The starting design was a nanobody (VHH) of 120 residues, modelled against a GSKIP domain-containing protein from butterflies (Papilionoidea). All structures and outcomes here came from computational prediction and scoring of the interface, not from measurement.

Target sequence: MSEQVLDQNTWPKEAEAAINDIKKHVKTACISTALKNTNQCVYLNLTTLEDLNYCIEMSAAGFRVVGRKYDDTNLATIENMNYETPYALLNSISQKYRESFGGELMNKLLDLAKKTDG

Starting design: QVQLQESGGGLVQAGGSLRLSCAASGSDSRINVMGWYRQAPGKQRELVAAITEFGKAYYANSVKGRFTISRDNAANTVYLQMNSLKPEDTAVYYCNVLEGEDFPDIEMYWGQGTQVTVSS

Computed backbone of the complex, before any changes:
């Protein structure tokens, strides 16, 4: 089965889904309004729990850091690391994301233990 | 696949101490959470203590202040220091790990268990 082809109209929907998956583990995540999406990509602005800012390109190649400021793509010509998921990207750039994910996993384990006991 | 080797169980007098160890091998990913459960005869398995990769620990109320969990990330080994042991701590203690990088890929593994018996 062929993969769904994303375009200028569908990339924002995929970006919102990715944002929803990670938003509890970052301070801010939103679609860029200054960098217009295309048939090939959409841009996200991200603030990690460390208060570090990033601009992320989301495309068929995955997730790529293109800037260290909102709406900035100055790294696009030299950065070539694409992550398959927003989780993989955050695992790479944010220690506090890794801690927050582990804590959430612990809480789910504790909730399961309470239900088994109750 | 992750294999877990528990050690350190045994028979001890009330008020005594034991230290349990569990070494994990064969991991392909991060071991996010390591922990200890226990099961007394006729009872459900219960969480005793757990610890994250970064050292945040949780304890059951019944053991808080008496038990200490710790881990050595380089050795993929979790420890449970059990002090001021009571007869009601008597159980089979199971090592447990959660391994993986992303939430959908988290795998749970269990040890075979080690008996702790506290006599009065």
């Amino acid at each position: 089965m062929s993969e769904q082809v994303l375009d200028q109209n569908t990339w924002p929907k995929e970006a919102e889904a990715a944002i929803n998956d990670i938003k509890k583990h970052v301070k801010t995540a939103c679609i860029s309004t200054a960098l217009k999406n295309t048939n090939q990509c959409v841009y996200l602005n991200l603030t990690t729990l460390e208060d570090l800012n990033y601009c992320i390109e989301m495309s068929a190649a995955g997730f790529r850091v293109v800037g260290r400021k909102y709406d900035d793509t100055n790294l696009a010509t030299i950065e070539n690391m694409n992550y398959e998921t927003p989780y993989a990207l955050l695992n790479s750039i944010s220690q506090k994301y890794r801690e927050s994910f582990g804590g959430e996993l612990m809480n789910k384990l504790l909730d399961l233990a309470k239900k088994t006991d109750g | 696949q992750v294999q877990l080797q528990e050690s350190g169980g045994g028979l001890v007098q009330a008020g005594g101490s034991l230290r349990l160890s569990c070494a994990a091998s064969g991991s392909d990913s991060r071991i996010n959470v390591m922990g200890w459960y226990r099961q007394a005869p006729g009872k459900q398995r219960e969480l005793v203590a757990a610890i994250t990769e970064f050292g945040k620990a949780y304890y059951a109320n019944s053991v808080k202040g008496r038990f200490t969990i710790s881990r050595d990330n380089a050795a993929n080994t979790v420890y449970l220091q059990m002090n001021s042991l009571k007869p009601e701590d008597t159980a089979v203690y199971y090592c447990n790990v959660l391994e993986g990088e992303d939430f959908p890929d988290i795998e749970m593994y269990w040890g075979q268990g080690t008996q702790v018996t506290v006599s009065s």

Numbering is sequential along each chain, not by an antibody scheme. The nanobody lay against a largely helical surface. Its CDR3 residues Leu98, Phe103 and Ile106 gathered around the target's Leu105, with the latter two also touching Phe101. Val33 of CDR1 and Ala50 and Thr52 of CDR2 covered the target's Met106, while Tyr58 and the framework's Leu47 rested on Leu110. On the more polar side, the binder's Arg30 hydrogen-bonded to Asn91, Phe54 lay against Arg98 and Glu99, and Asp102 touched Tyr87.

## Trial 1: position 54

Changing phenylalanine 54 to valine scored below the starting design. The CDR2 ring had rested on the target's Arg98 and Glu99, and valine offers less surface to those long side chains. The variant could not be placed reliably, however, so the cause stayed uncertain.

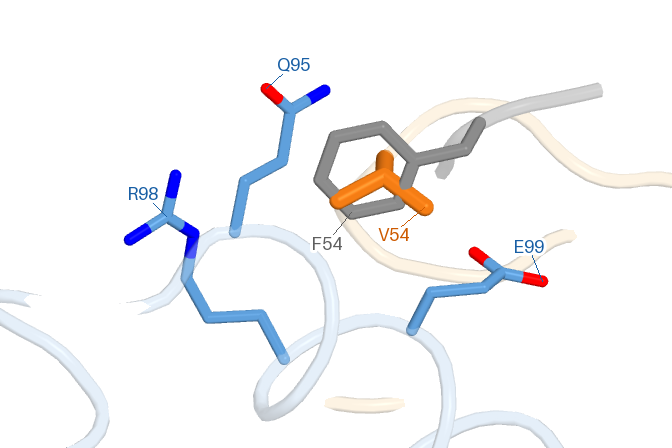
Phenylalanine 54 to valine near the target's Gln95, Arg98 and Glu99, with the old side chain gray, the new one orange and target residues blue. Dashes in these pictures mark polar contacts in a single prediction; some don't hold up in repeat predictions, and the text doesn't count them.

## Trial 2: position 51

Isoleucine 51 to methionine left predicted affinity about level. Both side chains only grazed the target's Met106, suggesting that this CDR2 position contributed little directly.

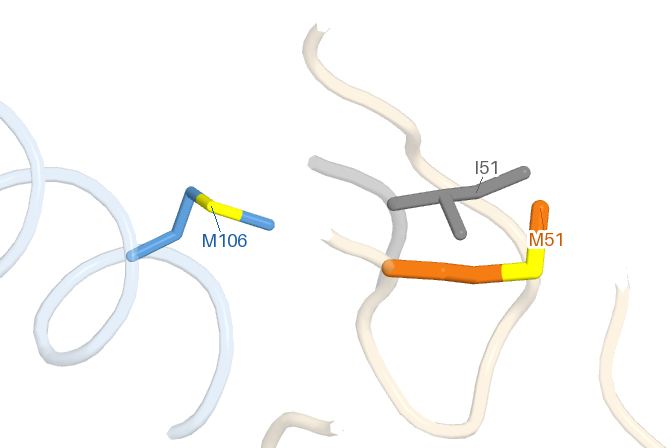
Isoleucine 51 to methionine beside the target's Met106.

## Trial 3: position 30

With arginine 30 changed to tryptophan, the design scored about the same. The arginine had hydrogen-bonded to the target's Asn91 but sat near the like-charged Arg98. Tryptophan lay against both, without the bond or the charge. The binder's Glu53 gained a salt bridge to Arg98 and Glu101 reached Ala88, while Val33 left Met106. Gains and losses may have cancelled.

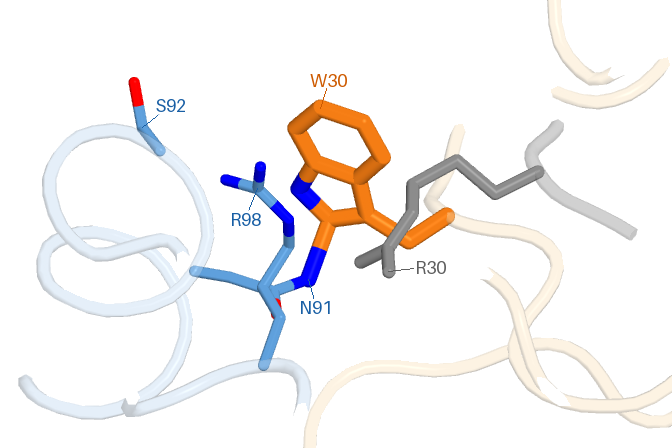
Arginine 30 to tryptophan with the target's Asn91, Ser92 and Arg98.

## Trial 4: positions 51, 101 and 102

Isoleucine 51 to phenylalanine, glutamate 101 to glutamine and aspartate 102 to serine were together predicted to destabilize the complex. Of the original residues, only Asp102 had made a firm contact, with the target's Tyr87. The edits added bulk in CDR2 and removed negative charge from CDR3, but no dependable binding pose emerged to show what mattered.

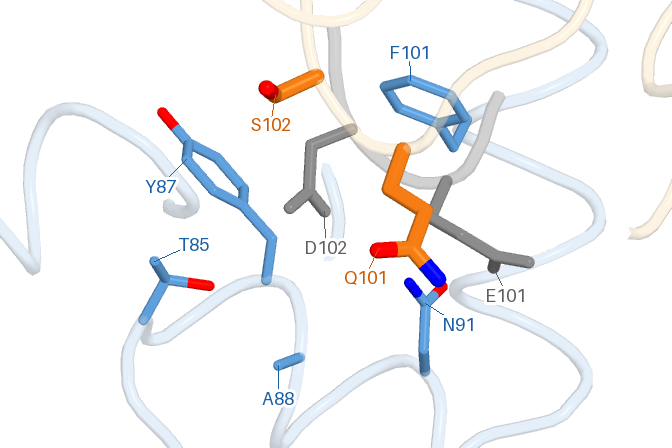
Glutamate 101 to glutamine and aspartate 102 to serine, laid onto the earlier pose near the target's Tyr87, Asn91 and Phe101.

## Trial 5: positions 32, 98 and 102

Predicted affinity fell with asparagine 32 to aspartate, leucine 98 to lysine and aspartate 102 to glutamate. The binder's Asn32 and Leu98 had both touched the target's Leu105, and Leu98 also met Leu109. Burying charges against leucines is usually costly, a plausible explanation that the variant's uncertain placement could not confirm.

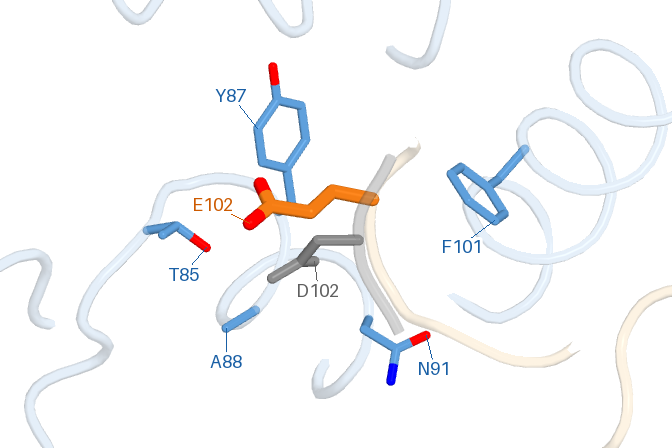
Aspartate 102 to glutamate near the target's Thr85, Tyr87 and Phe101.

## Trial 6: positions 58, 102 and 103

Tyrosine 58 to serine, aspartate 102 to tyrosine and phenylalanine 103 to glycine scored level with the running best. Ser58 largely gave up the target's Leu110, and Gly103 lost the ring's packing against Phe101, Leu105 and Lys108. The new Tyr102 spread over the target's Tyr97, Arg98, Phe101 and Leu105, with a backbone hydrogen bond to Tyr97, while the binder's Pro104 took over Tyr87. One aromatic residue may have partly stood in for another.

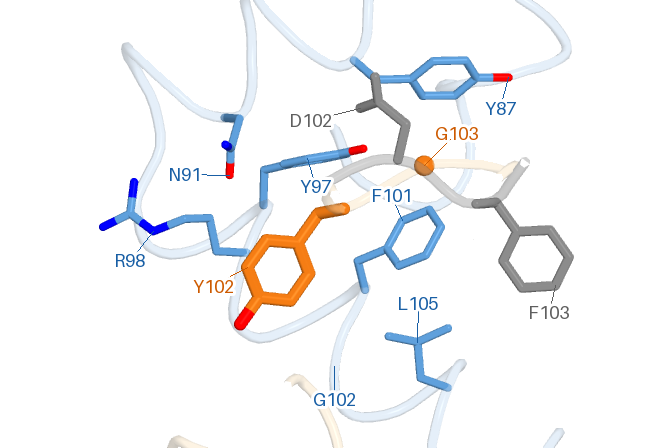
Aspartate 102 to tyrosine and phenylalanine 103 to glycine among the target's Tyr87, Tyr97, Phe101 and Leu105.

## Trial 7: position 30

Arginine 30 to valine made no clear difference to predicted affinity. Valine made no lasting contact, dropping both the hydrogen bond to the target's Asn91 and the repulsion from Arg98. The binder's Glu101 gained a backbone hydrogen bond to Tyr97. In this design, Arg30 seemed dispensable.

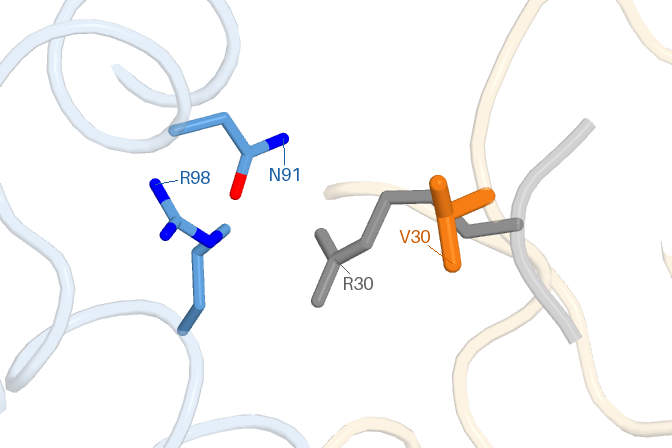
Arginine 30 to valine near the target's Asn91 and Arg98.

## Trial 8: position 102

Aspartate 102 to leucine scored on a par with the running best, still the starting design. Leucine kept the contact with the target's Tyr87 and also touched Asp21. A hydrophobic side chain apparently gained little from meeting that carboxylate.

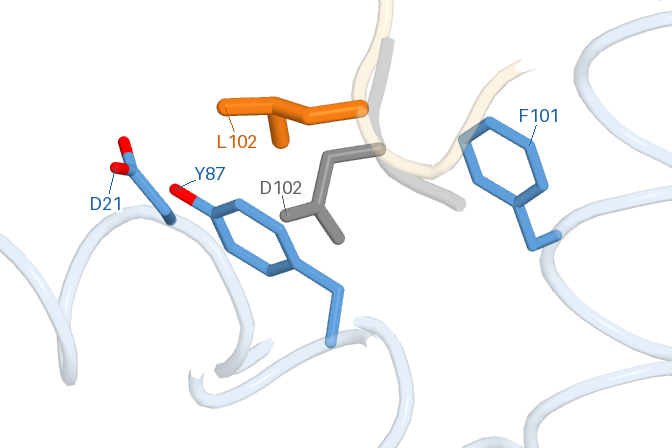
Aspartate 102 to leucine near the target's Asp21, Tyr87 and Phe101, with the old binder laid onto the new pose.

## Trial 9: positions 31, 54 and 56

Isoleucine 31 to asparagine, phenylalanine 54 to valine and lysine 56 to serine scored above the starting design, and all were carried forward. Ile31 had made no stable contact, whereas Asn31 hydrogen-bonded to the target's Asn91 and touched Phe101. Val54 still met Arg98 and Glu99, and position 56 remained marginal. The binder's Tyr37 reached Leu109 and Glu101 reached Tyr87, while Asn32 left Leu105 and Ile106 left Phe101.

Val54 alone had scored below the start, so the other edits or the combination probably supplied the gain. Asn31 was a likely contributor but was not isolated.

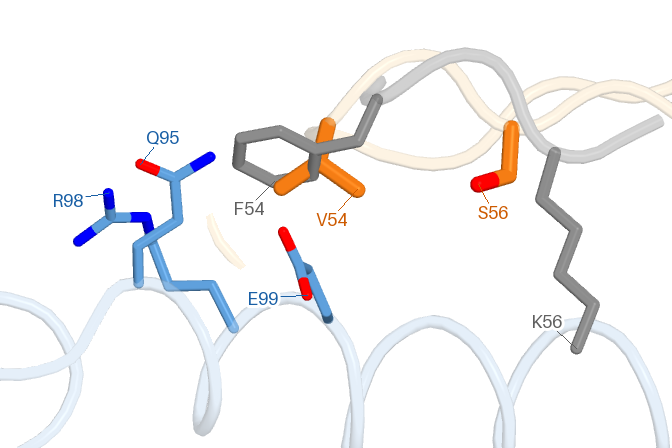
Phenylalanine 54 to valine and lysine 56 to serine near the target's Gln95, Arg98 and Glu99.

## Trial 10: position 102

Predicted affinity rose with aspartate 102 to tyrosine, giving a new running best. In the preceding model, Asp102 had hydrogen-bonded to the target's Tyr87 but lay close to the like-charged Asp21. Tyrosine kept the packing on Tyr87 and removed the repulsion, which may have outweighed losing that bond and Val54's contact with Arg98. Neutral residues here had brought no net gain earlier, so the benefit probably depended on the side chain or its surroundings.

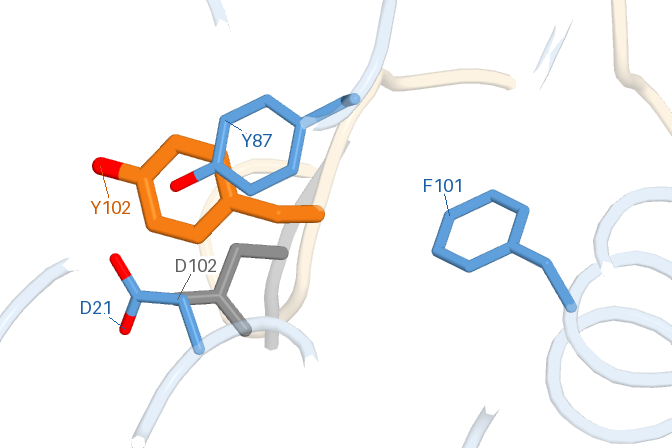
Aspartate 102 to tyrosine with the target's Asp21, Tyr87 and Phe101.

## Trial 11: positions 31, 52 and 101

Asparagine 31 to lysine, threonine 52 to tyrosine and glutamate 101 to tyrosine scored far below the running best. There, Asn31 had hydrogen-bonded to the backbone of the target's Arg98, Thr52 had touched Met106, and Glu101 had hydrogen-bonded to Thr85. All the replacements were larger and might have crowded the interface, but without a trustworthy pose none could be singled out.

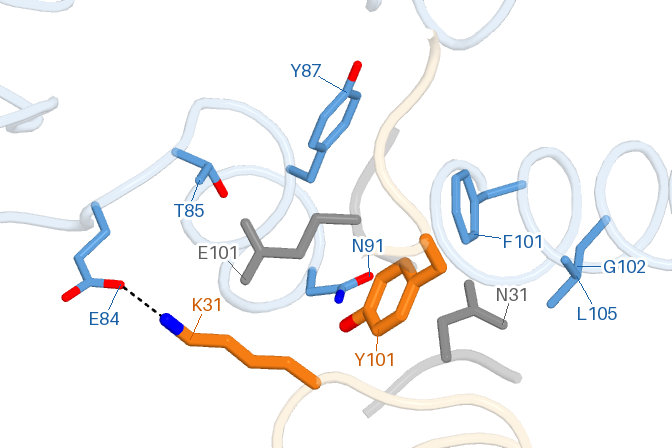
Glutamate 101 to tyrosine and asparagine 31 to lysine near the target's Thr85, Tyr87, Asn91 and Phe101.

## Trial 12: position 102

Tyrosine 102 to arginine was predicted to stabilize the complex and was kept. Arginine preserved the contact with the target's Tyr87 and added a salt bridge to Asp21. Its long side chain appeared to suit both neighbours, lying along the ring and presenting a positive tip to the acid.

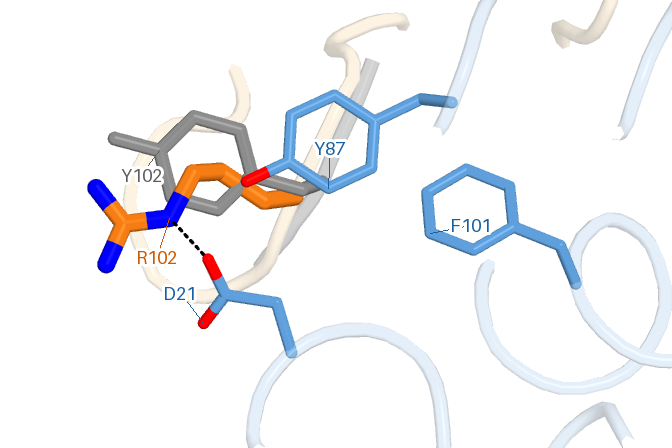
Tyrosine 102 to arginine with the target's Asp21, Tyr87 and Phe101.

## Trial 13: position 31

Asparagine 31 to tyrosine scored above the running best and replaced it. Asparagine had touched the target's Phe101 and bonded to the Arg98 backbone. Tyrosine packed against both Tyr87 and Phe101 and hydrogen-bonded to the Ala88 backbone instead, so aromatic packing with a polar anchor likely explained the gain. The binder's Arg30 picked up Asn91 and Tyr37 picked up Ala113, while Glu101 lost its bond to Thr85 and Phe103 left Lys108.

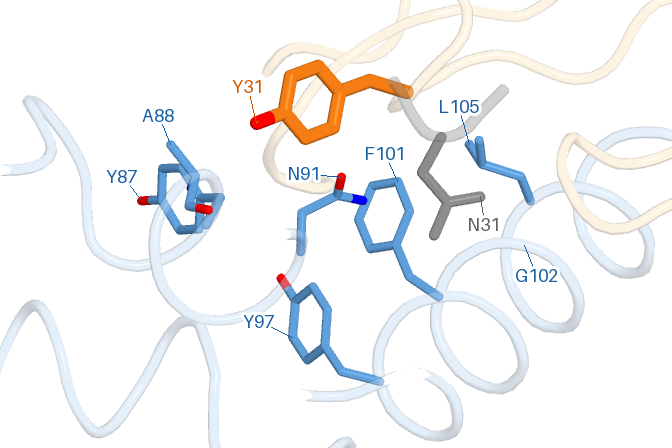
Asparagine 31 to tyrosine among the target's Tyr87, Ala88, Asn91 and Phe101.

## Trial 14: position 100

Glycine 100 to valine lowered predicted affinity. Glycine had hardly reached the target's Phe101, while valine packed against it and Leu105. However, the binder's Glu101 lost Tyr87, and Ile106 moved from Leu105 to Lys108. The branched side chain may have disturbed a CDR3 shape that glycine allowed.

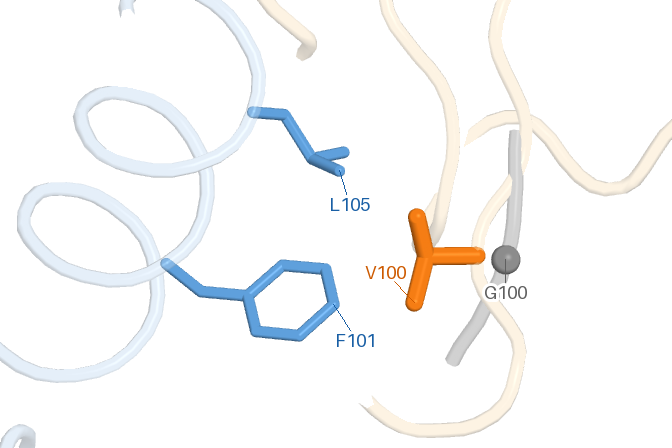
Glycine 100 to valine beside the target's Phe101 and Leu105.

## Trial 15: positions 31, 58 and 98

Tyrosine 31 to isoleucine, tyrosine 58 to phenylalanine and leucine 98 to tyrosine were predicted to destabilize the complex greatly. Ile31 kept none of the tyrosine's contacts. Phe58 held the target's Leu110 but lost Met106, and Tyr98 held Leu105 and Leu109 but lost Lys108. The binder's Val33 also left Met106, and Tyr37 came away from Leu109 and Ala113. New hydrogen bonds to the target's Asn91 and Thr85 evidently did not compensate, though no single edit could be blamed.

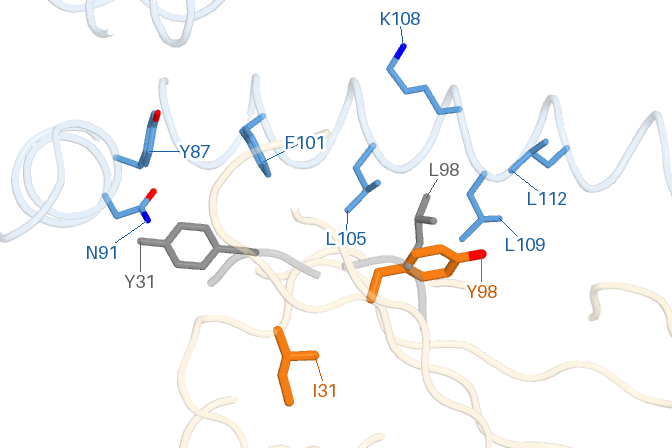
Leucine 98 to tyrosine and tyrosine 31 to isoleucine with the target's Tyr87, Phe101, Leu105 and Leu109.

## Trial 16: positions 31, 33 and 51

Predicted affinity fell steeply with tyrosine 31 to methionine, valine 33 to methionine and isoleucine 51 to methionine. Met33 still covered the target's Leu105 and Met106, but Met31 and Met51 held no steady contact. The binder's Tyr37 again left Leu109 and Ala113, and Thr52 left Met106, despite some added packing elsewhere. Met51 had been neutral earlier, making the loss of Tyr31 or the extra bulk at position 33 likelier causes.

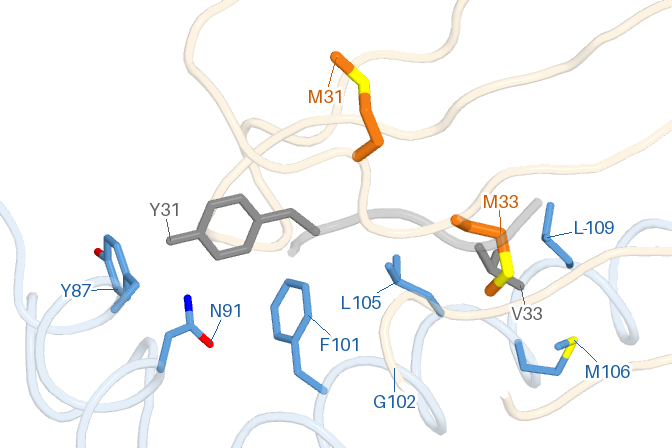
Valine 33 to methionine and tyrosine 31 to methionine near the target's Tyr87, Phe101, Leu105 and Met106.

## Trial 17: position 30

Arginine 30 to tyrosine scored far below the running best. Both residues touched the target's Asn91, so the local contact did not explain the drop. Further away, the binder's Glu53 lost its salt bridge to Arg98 and Thr52 left Gly102, while Tyr31 gained Asn91 and Phe103 gained Lys108. Since the starting design had tolerated tryptophan and valine here, the cost may have reflected a shift particular to this later interface.

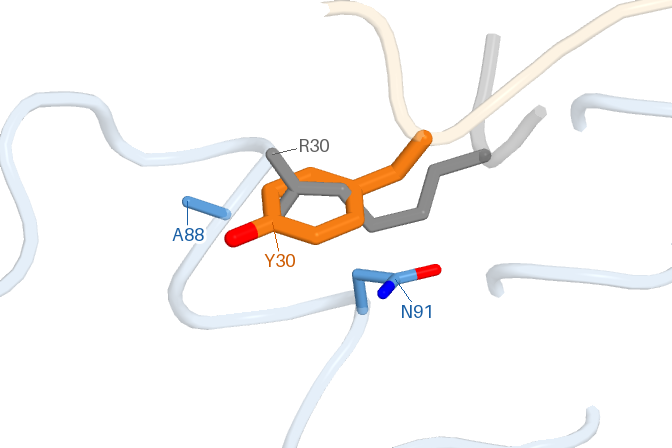
Arginine 30 to tyrosine near the target's Ala88 and Asn91.

## Trial 18: position 102

Returning arginine 102 to tyrosine was predicted to destabilize the complex. Tyrosine still met the target's Tyr87 and hydrogen-bonded to Asp21, but the salt bridge was gone, as was the binder's Ile106 contact with Leu105. This agreed with trial 12 in suggesting that a charged partner suited Asp21 better than a neutral one.

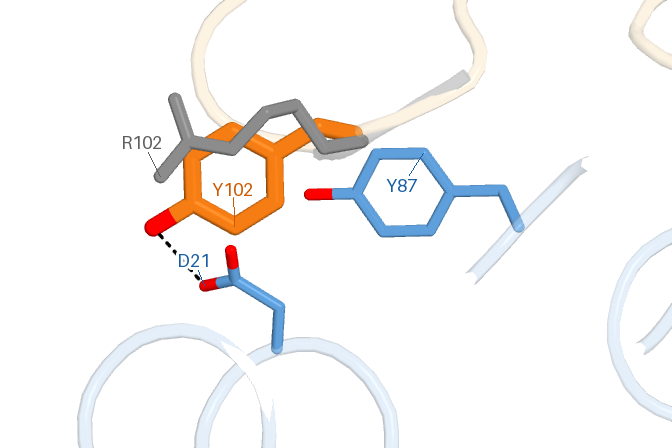
Arginine 102 to tyrosine with the target's Asp21 and Tyr87.

## Trial 19: positions 52, 53 and 103

Threonine 52 to arginine, glutamate 53 to threonine and phenylalanine 103 to isoleucine brought a large fall in predicted affinity. Arg52 kept the target's Gly102 and Met106 and added a hydrogen bond to the Glu99 backbone, and Ile103 kept the ring's neighbours. Thr53, however, lost the salt bridge to Arg98, and the binder's Tyr31 lost both Tyr87 and its bond to Ala88. Those losses offered a plausible explanation, although the edits were not tested separately.

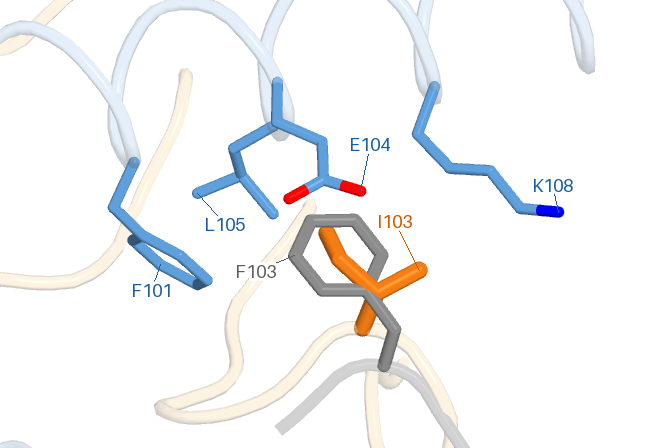
Phenylalanine 103 to isoleucine among the target's Phe101, Glu104, Leu105 and Lys108.

## The final design and the target's preferences

The best design overall came from trial 13 and scored far above the start, with a confidently predicted interface. It carried isoleucine 31 to tyrosine, phenylalanine 54 to valine, lysine 56 to serine and aspartate 102 to arginine.

Final design: QVQLQESGGGLVQAGGSLRLSCAASGSDSRYNVMGWYRQAPGKQRELVAAITEVGSAYYANSVKGRFTISRDNAANTVYLQMNSLKPEDTAVYYCNVLEGERFPDIEMYWGQGTQVTVSS

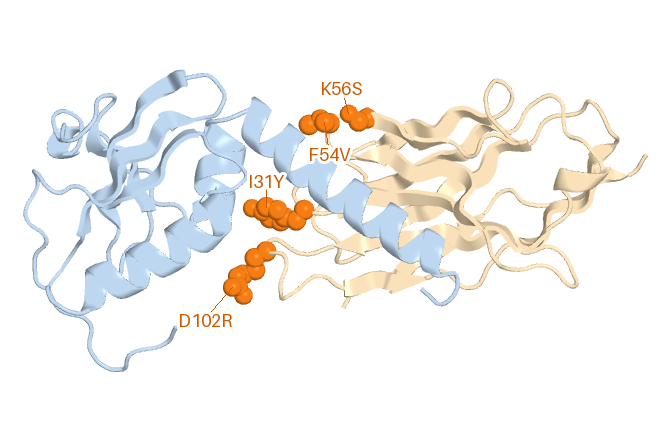
The whole final complex, with the target pale blue, the binder pale orange and side chains that differ from the start as orange spheres.

The predictions favored largely nonpolar cover for the target's helical stretch from Phe101 to Ala113. The binder's Val33, Leu98, Phe103 and Ile106 surrounded Leu105, while Ala50, Thr52 and Tyr58 helped cover Met106. The framework's Tyr37 and Leu47 met Leu109 and Ala113.

Beside that patch, single edits gave the clearest support for two binder positions. Position 31 favored tyrosine, with its ring against the target's Tyr87 and Phe101 and a hydrogen bond to the Ala88 backbone. Position 102 favored arginine, lying along Tyr87 and pairing with Asp21. An acid at position 53, opposite the target's Arg98, also looked useful, though that evidence was indirect. Val54 and Ser56 had no demonstrated benefit of their own.

The predictions argued against an acid facing the target's Asp21, valine in place of the binder's Gly100, and tyrosine at position 30 in the final setting. Less certainly, since the edits came in groups, they disfavored charges against the target's leucines and aliphatic replacements for the binder's Tyr31. Added contacts did not reliably help when established ones were lost elsewhere.